Engineer: The target is an XRE-family helix-turn-helix transcriptional regulator from Sphaerisporangium, or possibly one domain of it: MIDPSRVRTPEELSQQLRALFRQGKWSHQRLAEAAGLSPATVHGIVSGATTMPRTGTLVAFVTACGEDKEQWLMARRRVAAGASAAYSSREELKSEVERLRARAERAEAALEALLRNDRRPIRHTLTGLRASRAPSECSHA

The starting binder is a nanobody: QVQLQESGGGLVQAGGSLRLSCAASGSIDSNNPMGWYRQAPGKQREFVAISNRRAENYAGSVKGRFTISRDNAKNTVYLQMNSLEPEDTAVYYCNVNADDKEYWGQGTQVTVSA

Predicted structure:
């Protein structure tokens, strides 16, 4: 189903453009001619090699297919904004992981100090749980 | 299987008008692109106009002078050619995409005299 309002990622934009191409039963050559684009440009969009076409290329492609350019321009803006937001979120997450690791290290050190003072051992159970994780598929097979 | 039958070509003086028709037989509907191409002597076939679903698209050299229209009930596409110039002289071919194939008509001659 063609619905540019739901597009949030470059992959979703590419899928929608491919679906639009197929709905119109286009060949690469015929759409290229209709849109004033090269066949290579059309092929890149349809194949997914070009996940976020330049604005002019996007407009040419979708209007040749009979679509309202404004809906697709809004979709492109959302994809571009999402990429920027995802980058910022990754950096924030990295910072939070570092803070949590530092807290965990301090808590472990404080607990170790208490255990030496109390003279009773403490289990390192988290290390054992990590060992039960599914192994990587190495060349054993 | 699609067959195309073109008509409406002829000789006309510069500034004149012609209307081409192309009727398609076989299994096609409004989703199949139908259009017109032309080939002048010694030149490669070039795009003129195409109609698909909700869109009409034109080559820059004919925009504003030519109008493509379509009667989906008859599977027929028309090309209204106004303000014809000698440079429009060519064999005009109808084309349709259907069943992952391209089908072409035999062509109709349009000759525009100065």
């Amino acid at each position: 189903m063609i619905d540019p309002s739901r597009v949030r990622t470059p992959e979703e934009l590419s899928q929608q453009l491919r679906a639009l191409f197929r709905q119109g039963k286009w060949s690469h050559q015929r759409l290229a001619e209709a849109a004033g684009l090269s066949p290579a440009t059309v092929h890149g969009i349809v194949s997914g090699a070009t996940t976020m076409p330049r604005t002019g290329t996007l407009v040419a492609f979708v209007t040749a297919c009979g679509e309202d350019k404004e809906q697709w321009l809004m979709a492109r803006r959302r994809v571009a904004a999402g990429a920027s937001a995802a980058y910022s979120s990754r950096e924030e997450l990295k910072s939070e992981v570092e803070r949590l690791r530092a807290r965990a290290e301090r808590a472990e050190a404080a607990l170790e100090a208490l255990l030496r003072n109390d003279r009773r051992p403490i289990r390192h159970t988290l290390t054992g749980l990590r060992a039960s994780r599914a192994p990587s598929e190495c060349s054993h097979a | 299987q699609v067959q195309l039958q073109e008509s409406g070509g002829g000789l006309v003086q510069a500034g004149g008008s012609l209307r081409l028709s192309c009727a398609a037989s076989g299994s096609i509907d409004s989703n199949n692109p139908m259009g017109w191409y032309r080939q002048a002597p010694g030149k490669q076939r070039e795009f003129v106009a195409i109609s698909n679903r909700r869109a009409e698209n034109y080559a820059g050299s004919v925009k504003g002078r030519f109008t493509i229209s379509r009667d989906n009930a008859k599977n027929t596409v028309y090309l209204q050619m106004n303000s014809l110039e000698p440079e429009d002289t060519a064999v005009y071919y109808c084309n349709v995409n259907a069943d992952d194939k391209e089908y072409w008509g035999q062509g109709t001659q349009v000759t525009v005299s100065a």

Numbering runs sequentially along each chain. Where is the site?

Analyst: It spans target residues Q23 to A34 and the stretch around A64. Binder D29 forms a salt bridge with target K25, and binder E102 with target R30. Framework Y37 hydrogen-bonds to target R30 and E33, while CDR2 lies against the target's Q23, G24, W26, A34 and A64. All structures and outcomes here are computed predictions, unverified by measurement.

Engineer: In the first trial, how is binding affected by N95I with E102Q?

Analyst: Very negatively, the model predicts. In CDR3, N95 only grazes target R30, while E102 pairs with its charge. The variant has no reliable pose. Neutral glutamine cannot form that salt bridge, though isoleucine may share the blame.

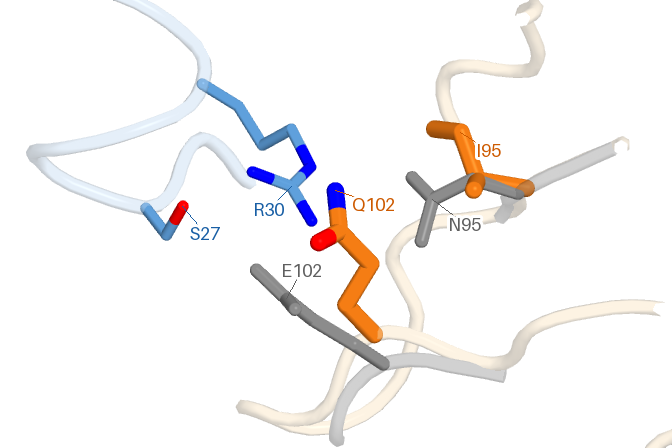
N95I and E102Q overlaid on the earlier pose near target S27 and R30, with old side chains gray, new ones orange and target residues blue. Here and below, any dashes link polar atoms that lie close in one sampled model; the text counts only contacts that most of the models share.

Engineer: Does N57K with E102Q sacrifice binding strength?

Analyst: Yes, predicted strength falls sharply. CDR2's N57 rests against target A34 and A64 and hydrogen-bonds to the A64 backbone, a spot that may not suit a long lysine. E102Q again removes a charge, so the causes cannot be separated.

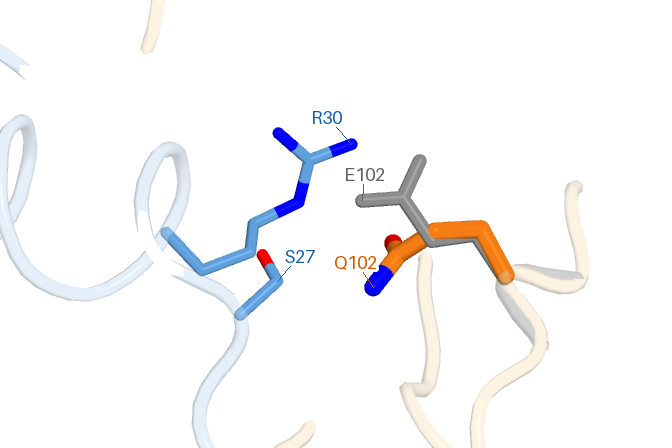
E102Q overlaid on the earlier pose, with target S27 and R30.

Engineer: Is binding preserved, improved or reduced following N95Q?

Analyst: Improved, in the prediction. Glutamine still only brushes target R30, but binder N97 gains a hydrogen bond to the target's K25 backbone. The longer side chain may help indirectly by settling CDR3. This becomes the best design so far.

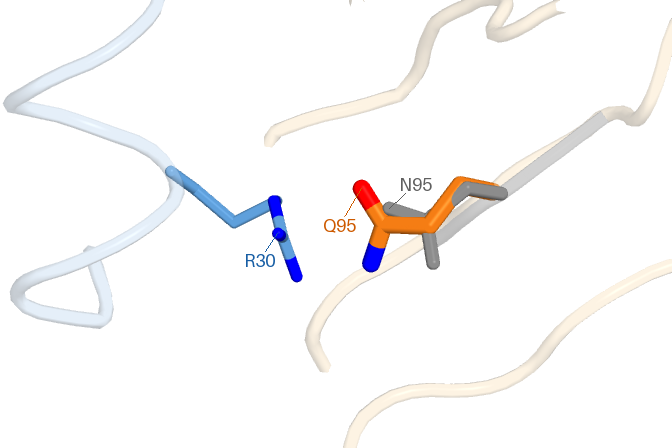
N95Q beside target R30.

Engineer: Suppose I introduce D29T and P33A. What happens to binding?

Analyst: Predicted binding decreases greatly. In CDR1, D29 pairs with target K25, and P33 sits against target G24, K25 and W26. Threonine lacks the charge and alanine lacks the rigid ring, so either could explain why no convincing pose remains.

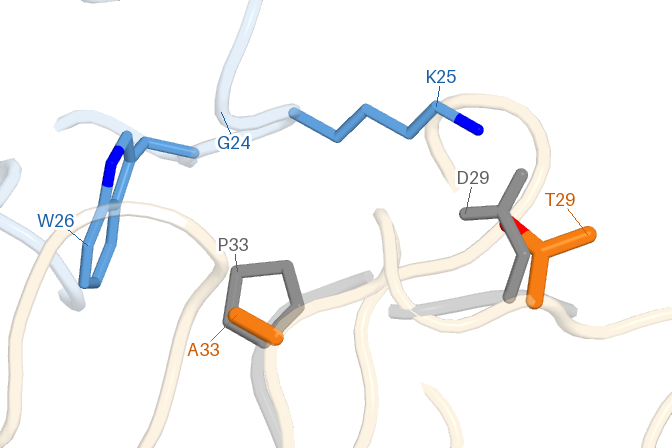
D29T and P33A overlaid on the earlier pose, with target G24, K25 and W26.

Engineer: How is binding affected by E102L?

Analyst: Very negatively, by the model's estimate. E102 here hydrogen-bonds to target S27, besides lying against target R30 and forming the salt bridge. Leucine can make neither polar interaction, which probably explains why this replacement alone leaves the pose unresolved.

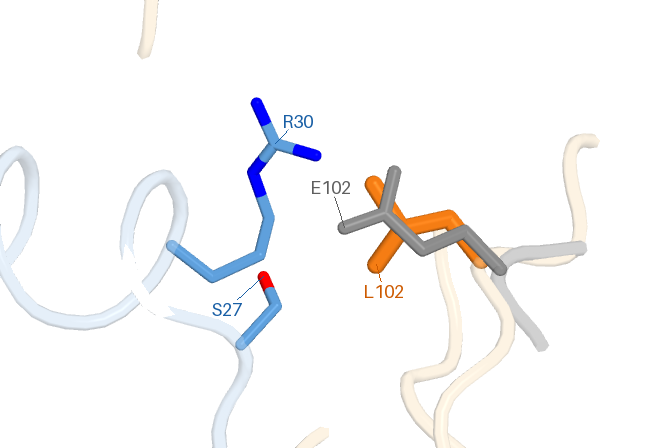
E102L overlaid on the earlier pose, with target S27 and R30.

Engineer: Does N31Q sacrifice binding strength?

Analyst: Yes, a large loss is predicted. CDR1's N31 touches target K25, and glutamine keeps the amide while adding just one carbon. Yet the model cannot place the variant with confidence, and the contacts don't explain why.

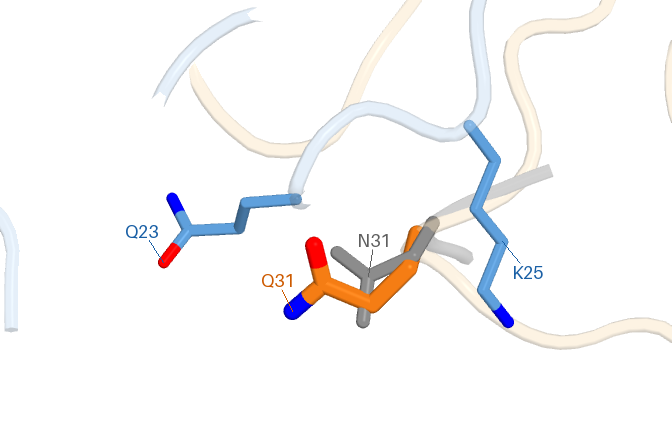
N31Q near target Q23 and K25.

Engineer: Is binding preserved, improved or reduced following R53H with N97D?

Analyst: Predicted binding is improved. Position 53 has no consistent contact before or after. D97 trades the bond to the target's K25 backbone for a hydrogen bond to target S27, plus packing and a salt bridge with R30. Binder E102 gives up its S27 bond and R30 packing, while binder I50 gains contact with R30. An acid beside that arginine is the likelier cause, though it isn't isolated. Both replacements carry forward.

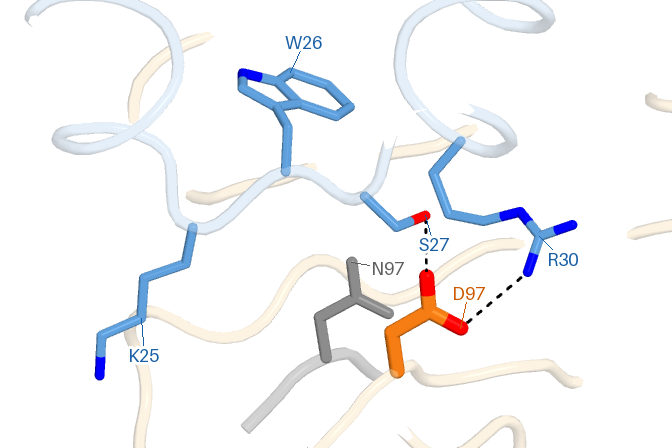
N97D with target K25, W26, S27 and R30.

Engineer: What happens to binding if I introduce R54Q and D97E?

Analyst: It is expected to decrease greatly, with no dependable pose. CDR2's R54 lies against target Q23, and glutamine removes its positive charge. Glutamate keeps the charge at 97 but may reach too far to engage target S27 and R30 together. Either could be responsible.

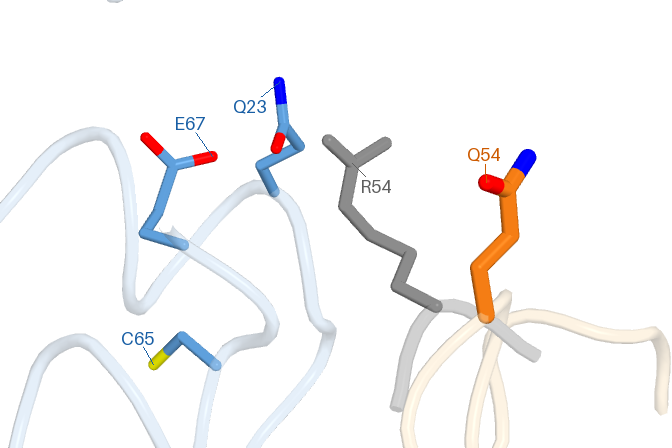
R54Q overlaid on the earlier pose, with target Q23, C65 and E67.

Engineer: How is binding affected by R54K with E102H?

Analyst: Positively, the model predicts. Where R54 merely leans on target Q23, K54 hydrogen-bonds to it, touches target G66 and forms a salt bridge with target E67. Binder H53 now meets target Q23, and binder A55 meets target C65. H102 swaps the salt bridge with target R30 for a hydrogen bond, perhaps affordable because D97 now supplies the charge. The pair shares the credit and joins the best design so far.

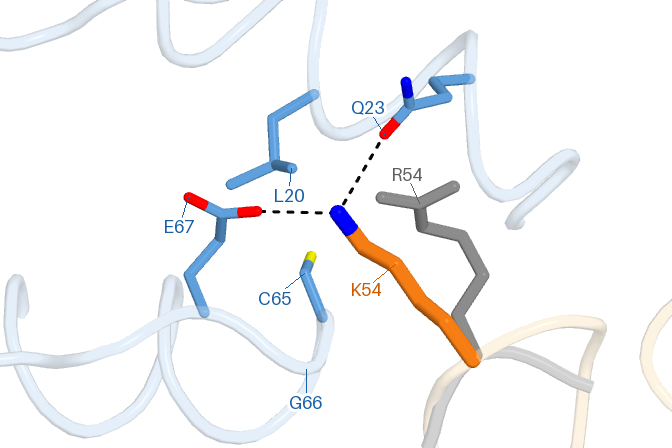
R54K with target L20, Q23, C65, G66 and E67.

Engineer: Does N31E with D100E sacrifice binding strength?

Analyst: No, predicted strength is roughly preserved. N31 now only skims target G24 and K25, and E31 packs against K25 without a salt bridge. Position 100 in CDR3 makes no lasting contact either way, and binder N52 loses its packing on target W26. Given N31Q on an earlier design, length alone cannot explain position 31. Neither replacement is kept.

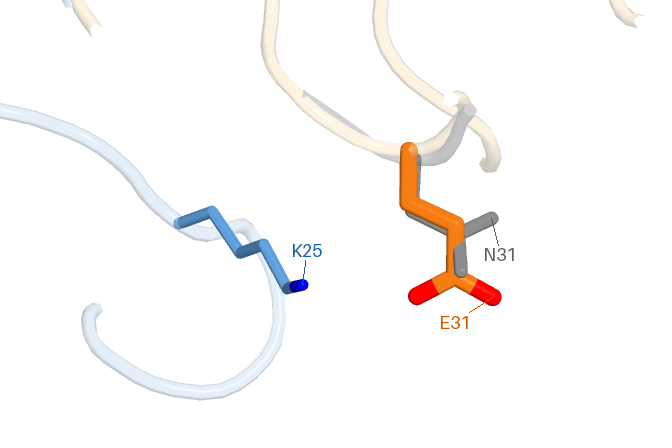
N31E beside target K25.

Engineer: Is binding preserved, improved or reduced following K54R with A55F?

Analyst: Greatly reduced, in the prediction, with no settled pose. The replacements remove the lysine that reaches target Q23, G66 and E67, and put a bulky ring where A55 meets target C65. Earlier designs accommodate R54, so crowding by phenylalanine is the stronger suspect, though unproven.

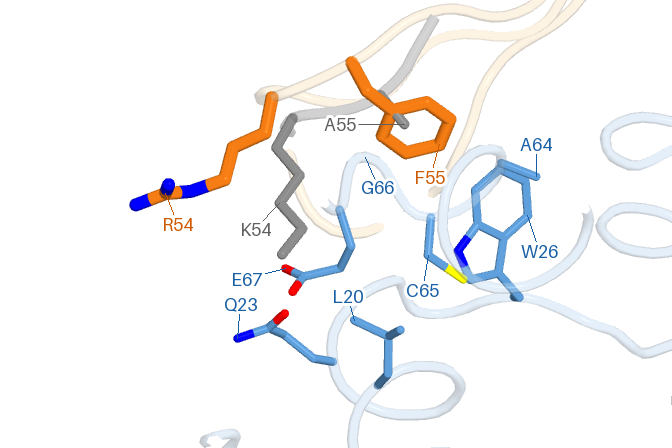
K54R and A55F overlaid on the earlier pose, with target L20, Q23, W26 and A64 to E67.

Engineer: Say I introduce K54G and N57G. What happens to binding?

Analyst: Modelled binding drops steeply, and the pose is uncertain. Glycines remove the side chains that engage target Q23 and E67 on one side and A34 and A64 on the other. They may also make CDR2 too flexible.

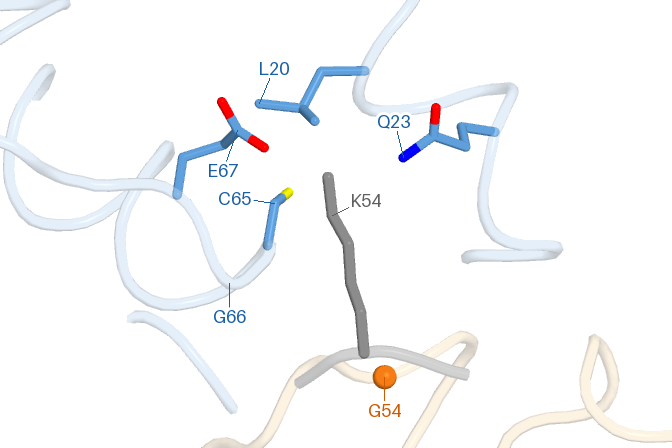
K54G with target L20, Q23, C65, G66 and E67.

Engineer: How is binding affected by N52S with D97S?

Analyst: Very negatively, as computed. CDR2's N52 hydrogen-bonds to the target's G24 backbone and lies against W26, while D97 holds target S27 and R30. Serine is shorter than both and uncharged, so either replacement may account for the lack of a credible pose.

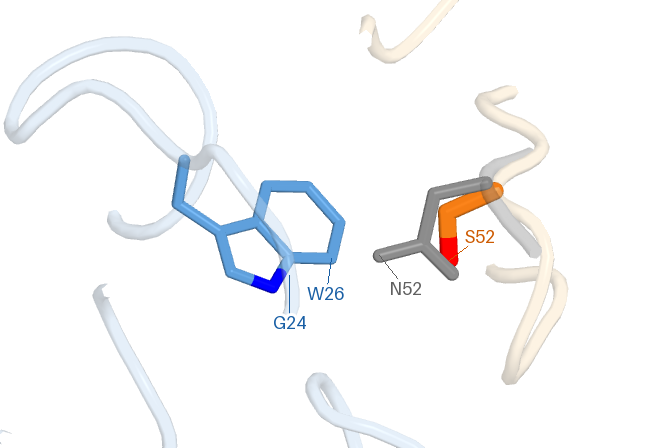
N52S overlaid on the earlier pose, with target G24 and W26.

Engineer: Does N52H sacrifice binding strength?

Analyst: Yes, heavily, the model predicts. This replacement alone leaves no trustworthy pose. Histidine can hydrogen-bond, but its ring presumably cannot match the small amide's fit between target G24 and W26.

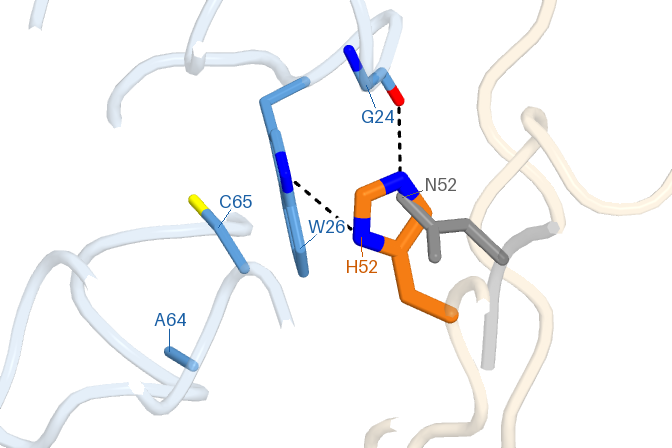
N52H with target G24, W26, A64 and C65.

Engineer: Is binding preserved, improved or reduced following H53L with N57V?

Analyst: Predicted binding is much reduced, without a clear pose. H53 rests on polar target Q23, which may suit leucine poorly. Valine could pack against target A34 and A64, but its side chain cannot hydrogen-bond to the A64 backbone. Their effects cannot be separated.

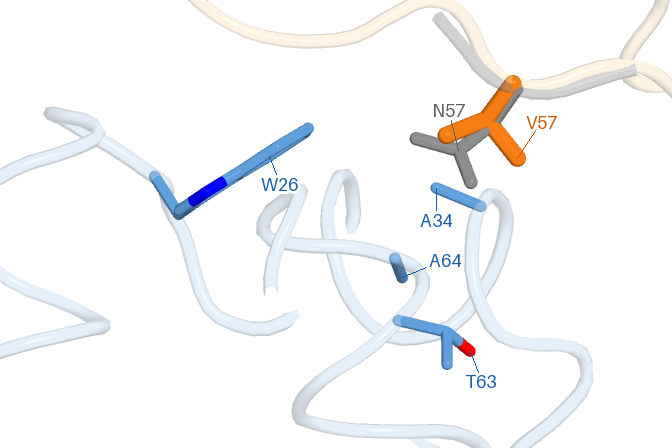
N57V overlaid on the earlier pose, with target W26, A34, T63 and A64.

Engineer: Which design is best overall?

Analyst: The one carrying R53H, R54K, N95Q, N97D and E102H. It is predicted to bind far better than the start, with a moderately confident interface: QVQLQESGGGLVQAGGSLRLSCAASGSIDSNNPMGWYRQAPGKQREFVAISNHKAENYAGSVKGRFTISRDNAKNTVYLQMNSLEPEDTAVYYCQVDADDKHYWGQGTQVTVSA

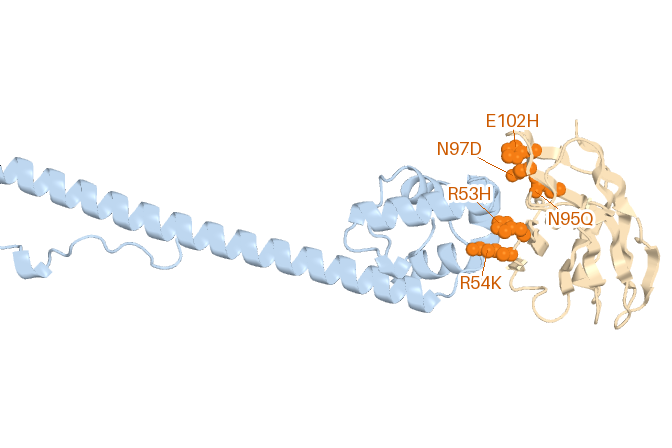
The final complex, with the target pale blue, the binder pale orange and side chains that differ from the start as orange spheres.

Engineer: What does this target want from a binder?

Analyst: The predictions favor matching charges: binder D29 for target K25, D97 for target R30, and K54 for target E67. Around target R30 they also favor polar company from binder Y37, Q95 and H102. Small amides at binder 52 and 57 suit the exposed backbone of target G24 and A64. Binder P33, F47 and I50 supply packing across target W26 to A34, with H53 against target Q23 and compact A55 against target C65.

They disfavor leucine at 102, histidine at 52 and glutamine at 31, each costly alone where tried. From paired replacements, and so less certainly, they also argue against bulk at 55, changing N57 or D97, and stripping the charge from 29 or 54.